Scientist: The target is a DUF4082 domain-containing protein from Tsuneonella, possibly just one domain of it.

Target: MGVQRTLDATRDGASFAMPGPTRAQGHVHAVTVPVGSLEGASRITLRYRIDAAPGTRFYGQENGGPGWLSLFIQQRGDNWTAKGRYSTYRWYSPDNRIANLSPGTHTVSIGLDEDWNAVVAHKALKNPAAFREALANAGSVGFVFGSSSGLGHGVYATAPTRFTILDFRID

Starting minibinder: MIEKKGIYVVDSEEGLEEAIRLFEEEYAEAKRRNNGDARGRLTIFEIDYEDEGRSYIVIFEIEIPSPRRRRR

A model of the two together, with the target as the first chain:
């Protein structure tokens, strides 16, 4: 991929391509923004649009399962091992809030009081101190693409696809 | 109200730095024109692809605030 030499304001909006048409062409696994503490925050909302031809499918690159989108919160200083104290440094959408990827315009809005999932099978409502610590010491938030093998392990699309961020808010 | 909005998609650290510099220039100009009464917001999304491939979406907004209610 070449380096863009000049900035092209608002040409395609806040969008990026999703790889495809097979896993051989690559995958996308995360969209993140650096943040400070989320202490006092109550809700994360993402509104997005997927532009793709009718019939386009989205698959996890590891297992070929259905492509999913999950919100994502990462505590500052995470080492990505998920071991020891790091077992509660990454948090994902509650089970019932994980979205199937499909063409169209979609909204995900999740309260920080809901039952978020740590990277190692800990639930926020059973582990409130760990989740509160991750929020107070947050370093990154956003959303990830994956499937049942791993929520951030990557997806591809079966036809040309653009993903557009229409709104991303932390309230 | 939002006076200026820019959205840039870049695929390099050099492009990211240039987009940030553009925001800083536009924000400074807005402050000059409005006696310091301008707000700037900069949001940078990192899009991570396989094999450490990265793109960035740089969104900046510059607002001229409405007159504020004075505290007595």
């Amino acid at each position: 991929m070449g380096v863009q030499r000049t900035l092209d304001a608002t040409r395609d909006g806040a969008s990026f391509a999703m790889p495809g048409p097979t896993r051989a062409q690559g995958h996308v696994h995360a969209v993140t923004v650096p943040v400070g503490s989320l202490e006092g925050a109550s809700r994360i909302t993402l509104r997005y649009r997927i532009d793709a031809a009718p019939g386009t499918r989205f698959y996890g690159q590891e297992n070929g399962g259905p492509g999913w989108l999950s919100l994502f919160i990462q505590q500052r200083g995470d080492n990505w091992t998920a071991k020891g104290r790091y077992s509660t440094y990454r948090w994902y959408s509650p089970d019932n809030r994980i979205a199937n990827l499909s063409p169209g315009t979609h909204t995900v809005s999740i309260g920080l009081d809901e039952d978020w999932n740590a990277v190692v099978a800990h639930k926020a409502l059973k582990n409130p101190a760990a989740f509160r610590e991750a929020l107070a010491n947050a370093g990154s938030v956003g959303f990830v693409f994956g499937s049942s093998s791993g929520l951030g392990h990557g997806v591809y699309a079966t036809a040309p696809t653009r993903f557009t961020i229409l709104d991303f808010r932390i309230d | 109200m939002i006076e200026k909005k820019g959205i840039y998609v870049v695929d390099s650290e050099e492009g990211l730095e240039e987009a940030i510099r553009l925001f800083e220039e536009e924000y400074a100009e807005a402050k000059r024109r409005n006696n310091g009464d301008a707000r700037g917001r900069l949001t940078i999304f990192e899009i991570d692809y396989e094999d450490e491939g990265r793109s960035y979406i740089v969104i900046f907004e510059i607002e001229i605030p409405s007159p504020r209610r004075r505290r007595r």

How does the binder sit?

Colleague: Every structure and binding outcome here is computed, with nothing measured. The binder's second strand pairs backbone to backbone with the target's His27 to Thr32 stretch, while its Phe45, Ile47 and Tyr49 cover mostly nonpolar surface. Below, swapped residues are always the binder's, and the partners they touch are the target's.

Scientist: Take tyrosine in place of both Ser12 and Phe45, aspartate in place of Glu46, and leucine in place of Ile57. Phe45 rests on Val31, Val33, Ile165 and Phe168, Glu46 pairs with Thr32, and Ile57 touches Ala14 and Ser15. Does the binder hold on differently?

Colleague: Yes, its predicted hold is far weaker, so we keep the starting design. Leu57 loses Ser15. Tyr45 keeps its partners, but its hydroxyl may suit that greasy patch poorly.

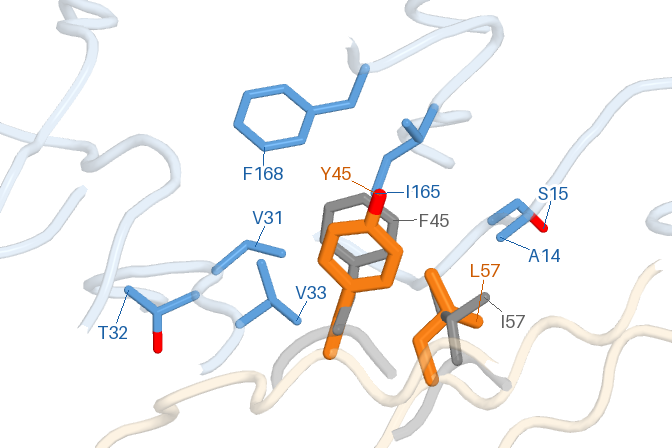
Tyrosine in place of Phe45 and leucine in place of Ile57 near Val31, Phe168 and Ala14, with old side chains gray, new ones orange and target residues blue. These views use one predicted model apiece and draw its polar contacts as dashes; the text counts only contacts that most of the models share.

Scientist: Consider glutamate in place of Leu22, tyrosine in place of Phe23, valine in place of Ile47 and serine in place of Glu50. Leu22 grazes Leu7, Ile47 covers Phe16 and Val31, and Glu50 pairs with His27. Tighter or looser?

Colleague: Tighter, by prediction, making this the current lead. Glu22 forms a salt bridge with Arg5, and Val47 keeps both partners. Little Ser50 nestles against Gly26 and adds a hydrogen bond to His27's backbone. Any of these might contribute.

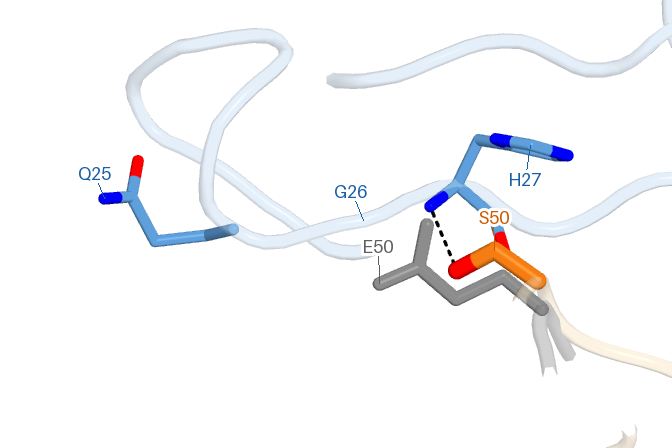
Serine in place of Glu50, beside Gly26 and His27.

Scientist: With methionine in place of Glu22, Arg5's partner, and leucine in place of Ile57, which lies on Ala14, would binding suffer?

Colleague: Yes, predicted binding suffers badly. Met22 trades the salt bridge for Leu7, and Leu57 additionally reaches Phe16 and Ile165. Leucine favors strands less than isoleucine does, which might outweigh the extra packing.

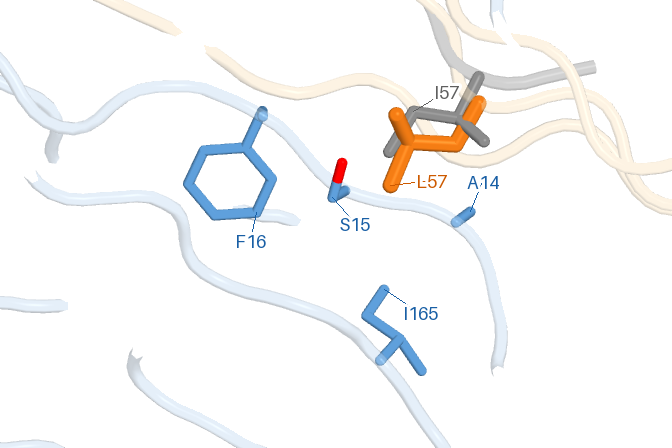
Leucine in place of Ile57, near Ala14, Phe16 and Ile165.

Scientist: Assume methionine in place of both Glu46 and Ile59, isoleucine in place of Val47, and proline in place of Ser55. Glu46 pairs with Thr32, Val47 covers Phe16 and Val31, and Ile59 brushes Ala14. Is binding predicted to drop?

Colleague: Yes, steeply. Positions 46 and 47 keep their partners, but the binder's Arg41 approaches the target's like-charged Arg169. Pro55, lacking a backbone hydrogen to donate, may also disturb the binder's third strand.

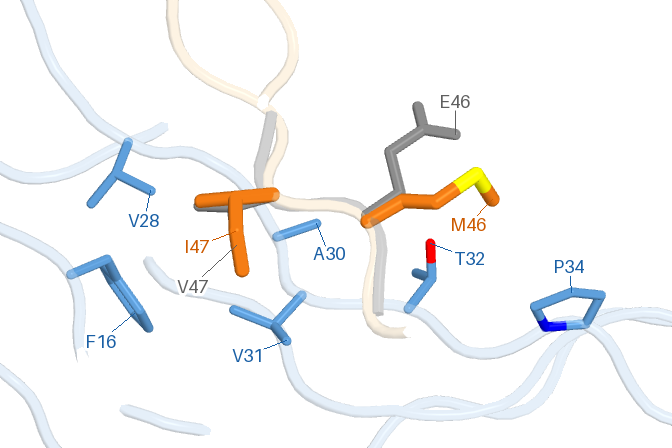
Isoleucine in place of Val47 and methionine in place of Glu46, near Phe16, Val31 and Thr32.

Scientist: Try arginine in place of Glu18, lysine in place of Glu46, glutamate in place of Asp48 and alanine in place of Ile57. The originals meet Arg5 faintly, Thr32, His29 and Ala30, and Ala14, respectively. Does that cost anything?

Colleague: Yes, much predicted binding is lost, and the binder shifts. Backbone pairing survives at 46 and 48, but Glu48 stops packing against His29, and Ala57 is probably too small to cover Ala14.

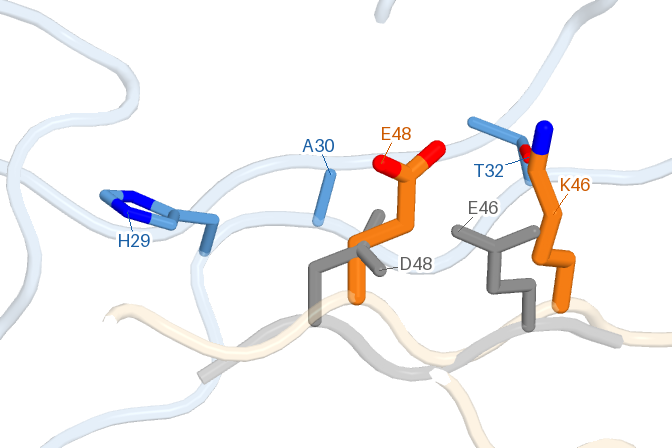
Glutamate in place of Asp48 and lysine in place of Glu46, near His29 and Thr32.

Scientist: With glutamate in place of both Lys5 and Arg69, neither of which steadily touches the target, does the hold change?

Colleague: Yes, it is predicted to hold better, and this becomes the current lead. Glu5 only grazes Arg5, and Glu69 touches nothing consistently. Shedding positive charge may help, though the contacts explain little. Glu22's salt bridge is no longer steady here.

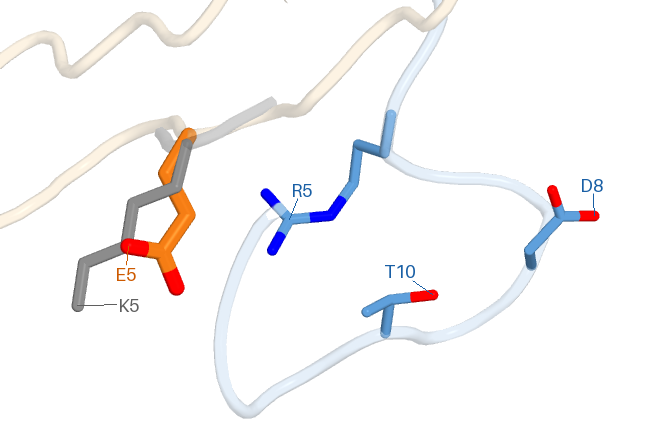
Glutamate in place of Lys5, near the target's Arg5, Asp8 and Thr10.

Scientist: What about glutamine in place of Asp48, which pairs with His29 and Ala30, and valine in place of Ile59, now resting on Ala14? Tighter or looser?

Colleague: Neither; predicted binding is similar, so the current lead stays. The binder shifts, and Gln48 adds packing on Ala30 and a hydrogen bond to Thr32. Val59 nearly loses Ala14, perhaps offsetting that.

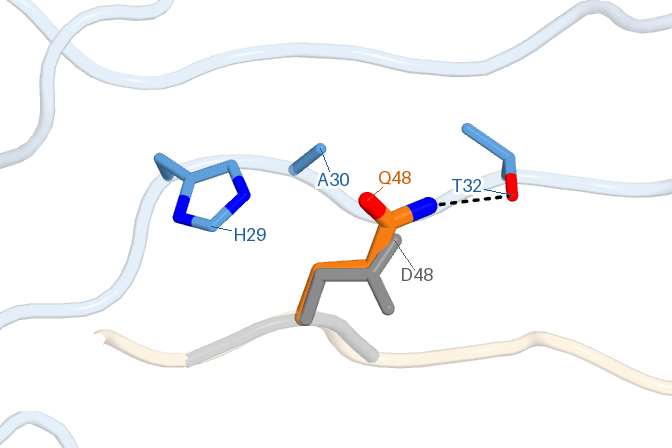
Glutamine in place of Asp48, near His29, Ala30 and Thr32.

Scientist: Suppose phenylalanine in place of Ile7, isoleucine in place of Val9, aspartate in place of Glu25 and valine in place of Phe45. Ile7 contacts Thr6, Gly13 and Ala14, Val9 brushes Ser15, and Phe45 fills its nonpolar patch. Would binding suffer?

Colleague: Yes, severely in the prediction. The binder moves, Phe7 loses Ile7's partners, and Val45 retains only Val33. Plausibly one is too bulky and the other too small.

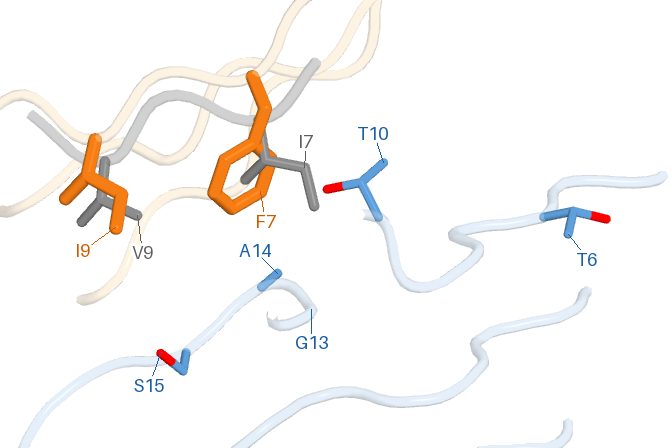
Phenylalanine in place of Ile7 and isoleucine in place of Val9, near Thr6, Ala14 and Ser15.

Scientist: Assume arginine in place of both Glu46, opposite Thr32, and Tyr49, which covers Pro19 and Val28 and hydrogen-bonds to Ala17's backbone. Does predicted binding drop?

Colleague: Yes, sharply. Arg49 preserves the bond to Ala17 but loses the packing, suggesting that the ring matters. Added positive charge may also hurt.

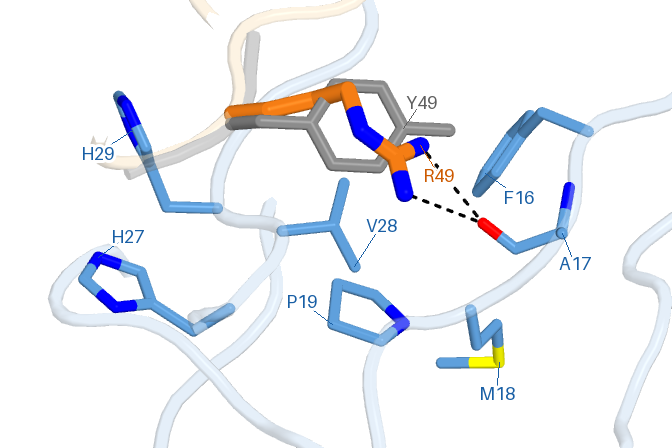
Arginine in place of Tyr49, near Ala17, Pro19 and Val28.

Scientist: Take valine in place of Tyr8, leucine in place of Glu26, tyrosine in place of Asp37 and glutamine in place of Asp48. Apart from Asp48's strand contacts, there is only Tyr8 skimming Gln4 and Arg5. Any cost?

Colleague: No, predicted binding holds, and the current lead remains. The binder shifts, and Gln48 again bonds to Thr32, while its neighbor Ser50 slips off Gly26. That extra bond seems to bring little.

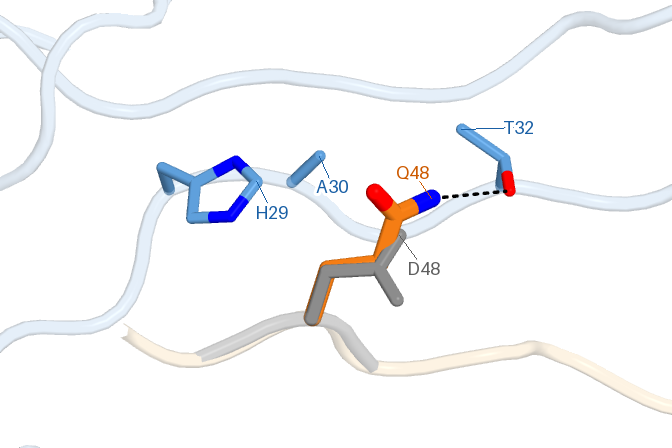
Glutamine in place of Asp48, alongside His29, Ala30 and Thr32.

Scientist: Now tyrosine in place of Glu5, proline in place of Tyr8, histidine in place of Glu22 and valine in place of Glu26. Only Glu5 and Tyr8 touch the target, lightly, around Arg5. Is the hold different?

Colleague: Yes, the modelled hold is much poorer. The binder repositions, and both light contacts vanish, though its Lys4 gains a salt bridge with the target's Asp167. Proline may distort the first strand, and losing negative charge could contribute.

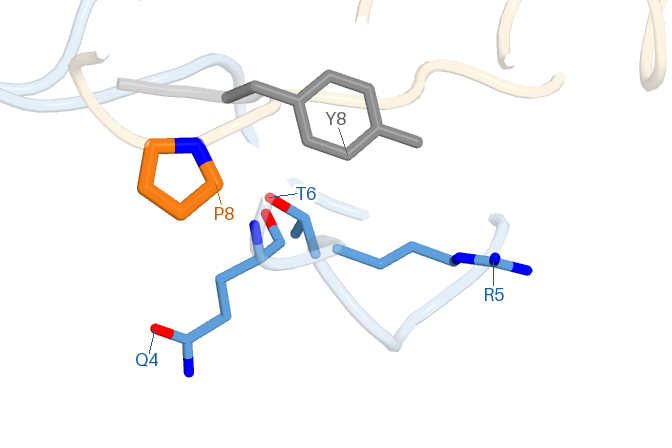
Proline in place of Tyr8 near Gln4, Arg5 and Thr6, with the old binder laid onto the new pose.

Scientist: Consider tyrosine in place of Ile7, lysine in place of Glu46, tryptophan in place of Tyr49 and isoleucine in place of Phe60. Ile7 sits by Thr6, Gly13 and Ala14, Glu46 by Thr32, and Tyr49 by Ala17, Pro19 and Val28. Tighter or looser?

Colleague: Looser, in the prediction. Tyr7 keeps only Ala14. Trp49 loses the Ala17 bond and reaches Phe16, which the binder's Val47 lets go of. The bigger rings may crowd both sites.

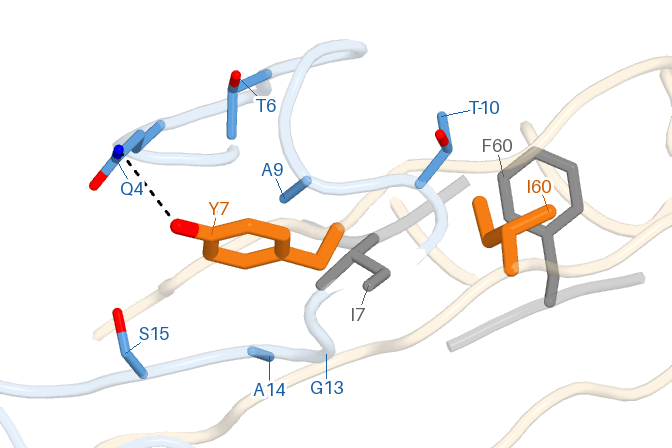
Tyrosine in place of Ile7 and isoleucine in place of Phe60, with Thr6, Gly13 and Ala14.

Scientist: With leucine in place of both Glu22 and Glu26, helix residues without steady partners, would binding suffer?

Colleague: No, it is expected to hold steady, leaving the current lead unchanged. Leu22 merely brushes Gln4 and Leu7, so these charges look dispensable here.

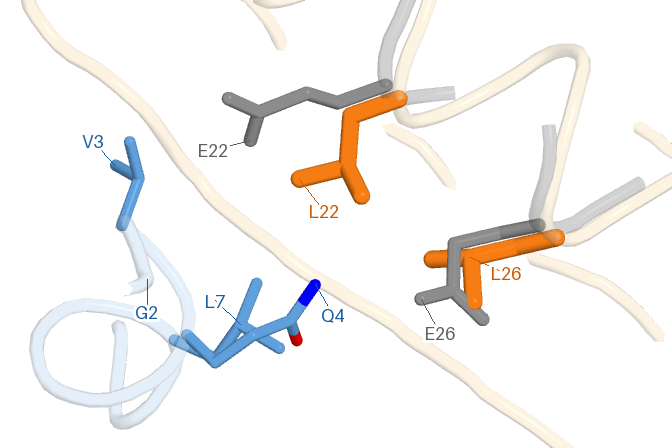
Leucine in place of Glu22 and Glu26, near Gln4 and Leu7.

Scientist: Assume threonine in place of Val9, which grazes Ser15, and aspartate in place of Glu46, which pairs with Thr32. Is a drop predicted?

Colleague: Yes, a large one, which the contacts don't explain, since both persist. Aspartate is a poor strand former and might weaken the pairing edge, but no candidate tests it alone.

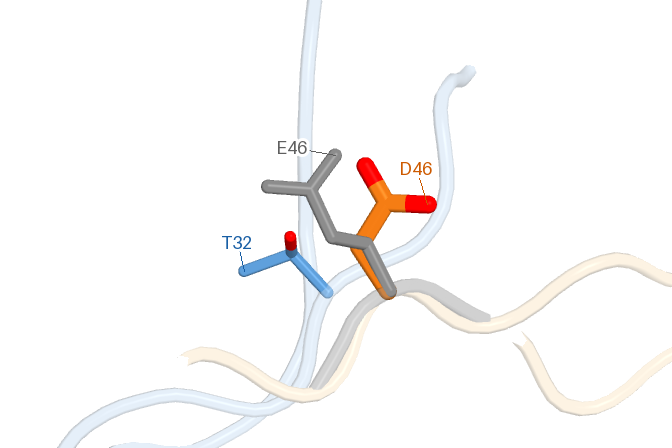
Aspartate in place of Glu46, opposite Thr32.

Scientist: Try threonine in place of Ile7, by Thr6, Gly13 and Ala14, and phenylalanine in place of Tyr49, by Ala17, Pro19 and Val28. Does that cost anything?

Colleague: No, computed binding is similar, and we keep the current lead. Thr7 retains Gly13 and Ala14. Phe49 loses the Ala17 bond but covers Phe16, Pro19 and Val28, so the ring appears more important than the hydroxyl.

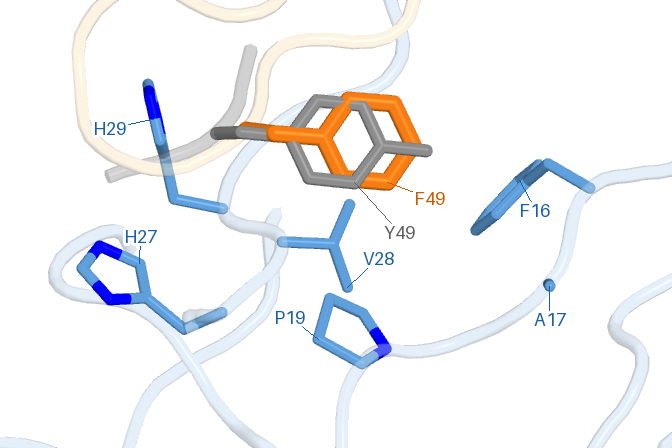
Phenylalanine in place of Tyr49, near Phe16, Pro19 and Val28.

Scientist: Take aspartate in place of Glu5, serine in place of Glu22, phenylalanine in place of Glu46 and valine in place of Ile59. Glu5 skims Arg5, Glu46 pairs with Thr32, and Ile59 rests on Ala14. Does it hold differently?

Colleague: Not really; the prediction is about level. Phe46 keeps the pairing and adds Pro34, while Val59 loosens from Ala14. Position 46 apparently needn't be acidic.

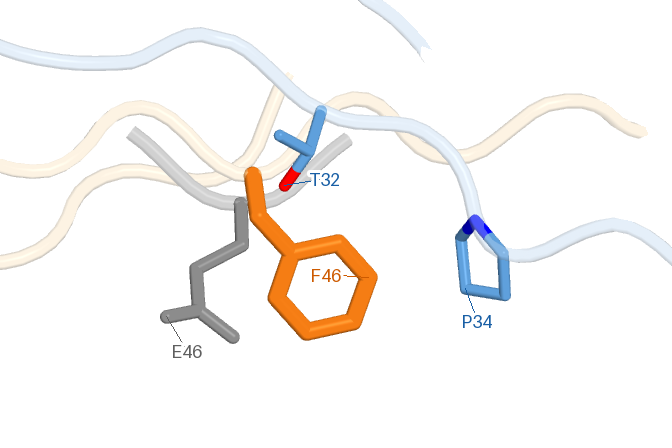
Phenylalanine in place of Glu46, near Thr32 and Pro34.

Scientist: Which design is best overall?

Colleague: The current lead, carrying Glu5, Glu22, Tyr23, Val47, Ser50 and Glu69. It has a confidently modelled interface and is predicted to bind far better than the start.

Final sequence: MIEKEGIYVVDSEEGLEEAIREYEEEYAEAKRRNNGDARGRLTIFEVDYSDEGRSYIVIFEIEIPSPRERRR

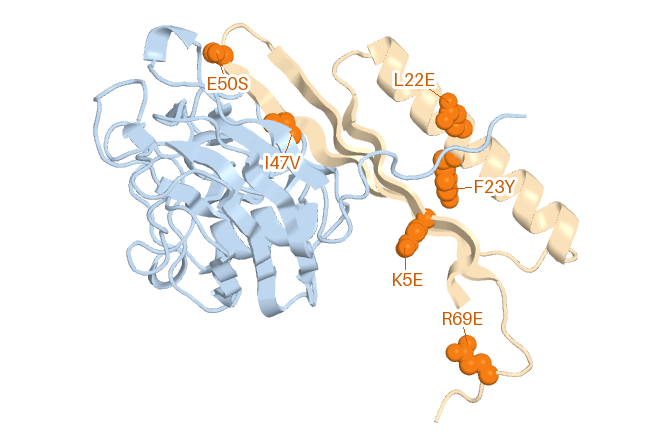
The final complex, with the target pale blue, the binder pale orange and side chains that differ from the start as orange spheres.

Scientist: So what does this target want?

Colleague: The predictions favor a binder strand, positions 46 to 50, paired with the target's His27 to Thr32. They favor Phe45 on the Val31, Val33, Ile165 and Phe168 patch, a branched nonpolar residue at 47 on Phe16, tyrosine or phenylalanine at 49 over Pro19 and Val28, and small, polar Ser50 by His27. Around the target's Ala14, they favor isoleucine or threonine at binder position 7 and isoleucine at 57.

They lean against rings at 7, prolines in strands, leucine or alanine at 57, and aspartate or positive charge at 46. Those swaps all came in groups, so individual blame remains an inference.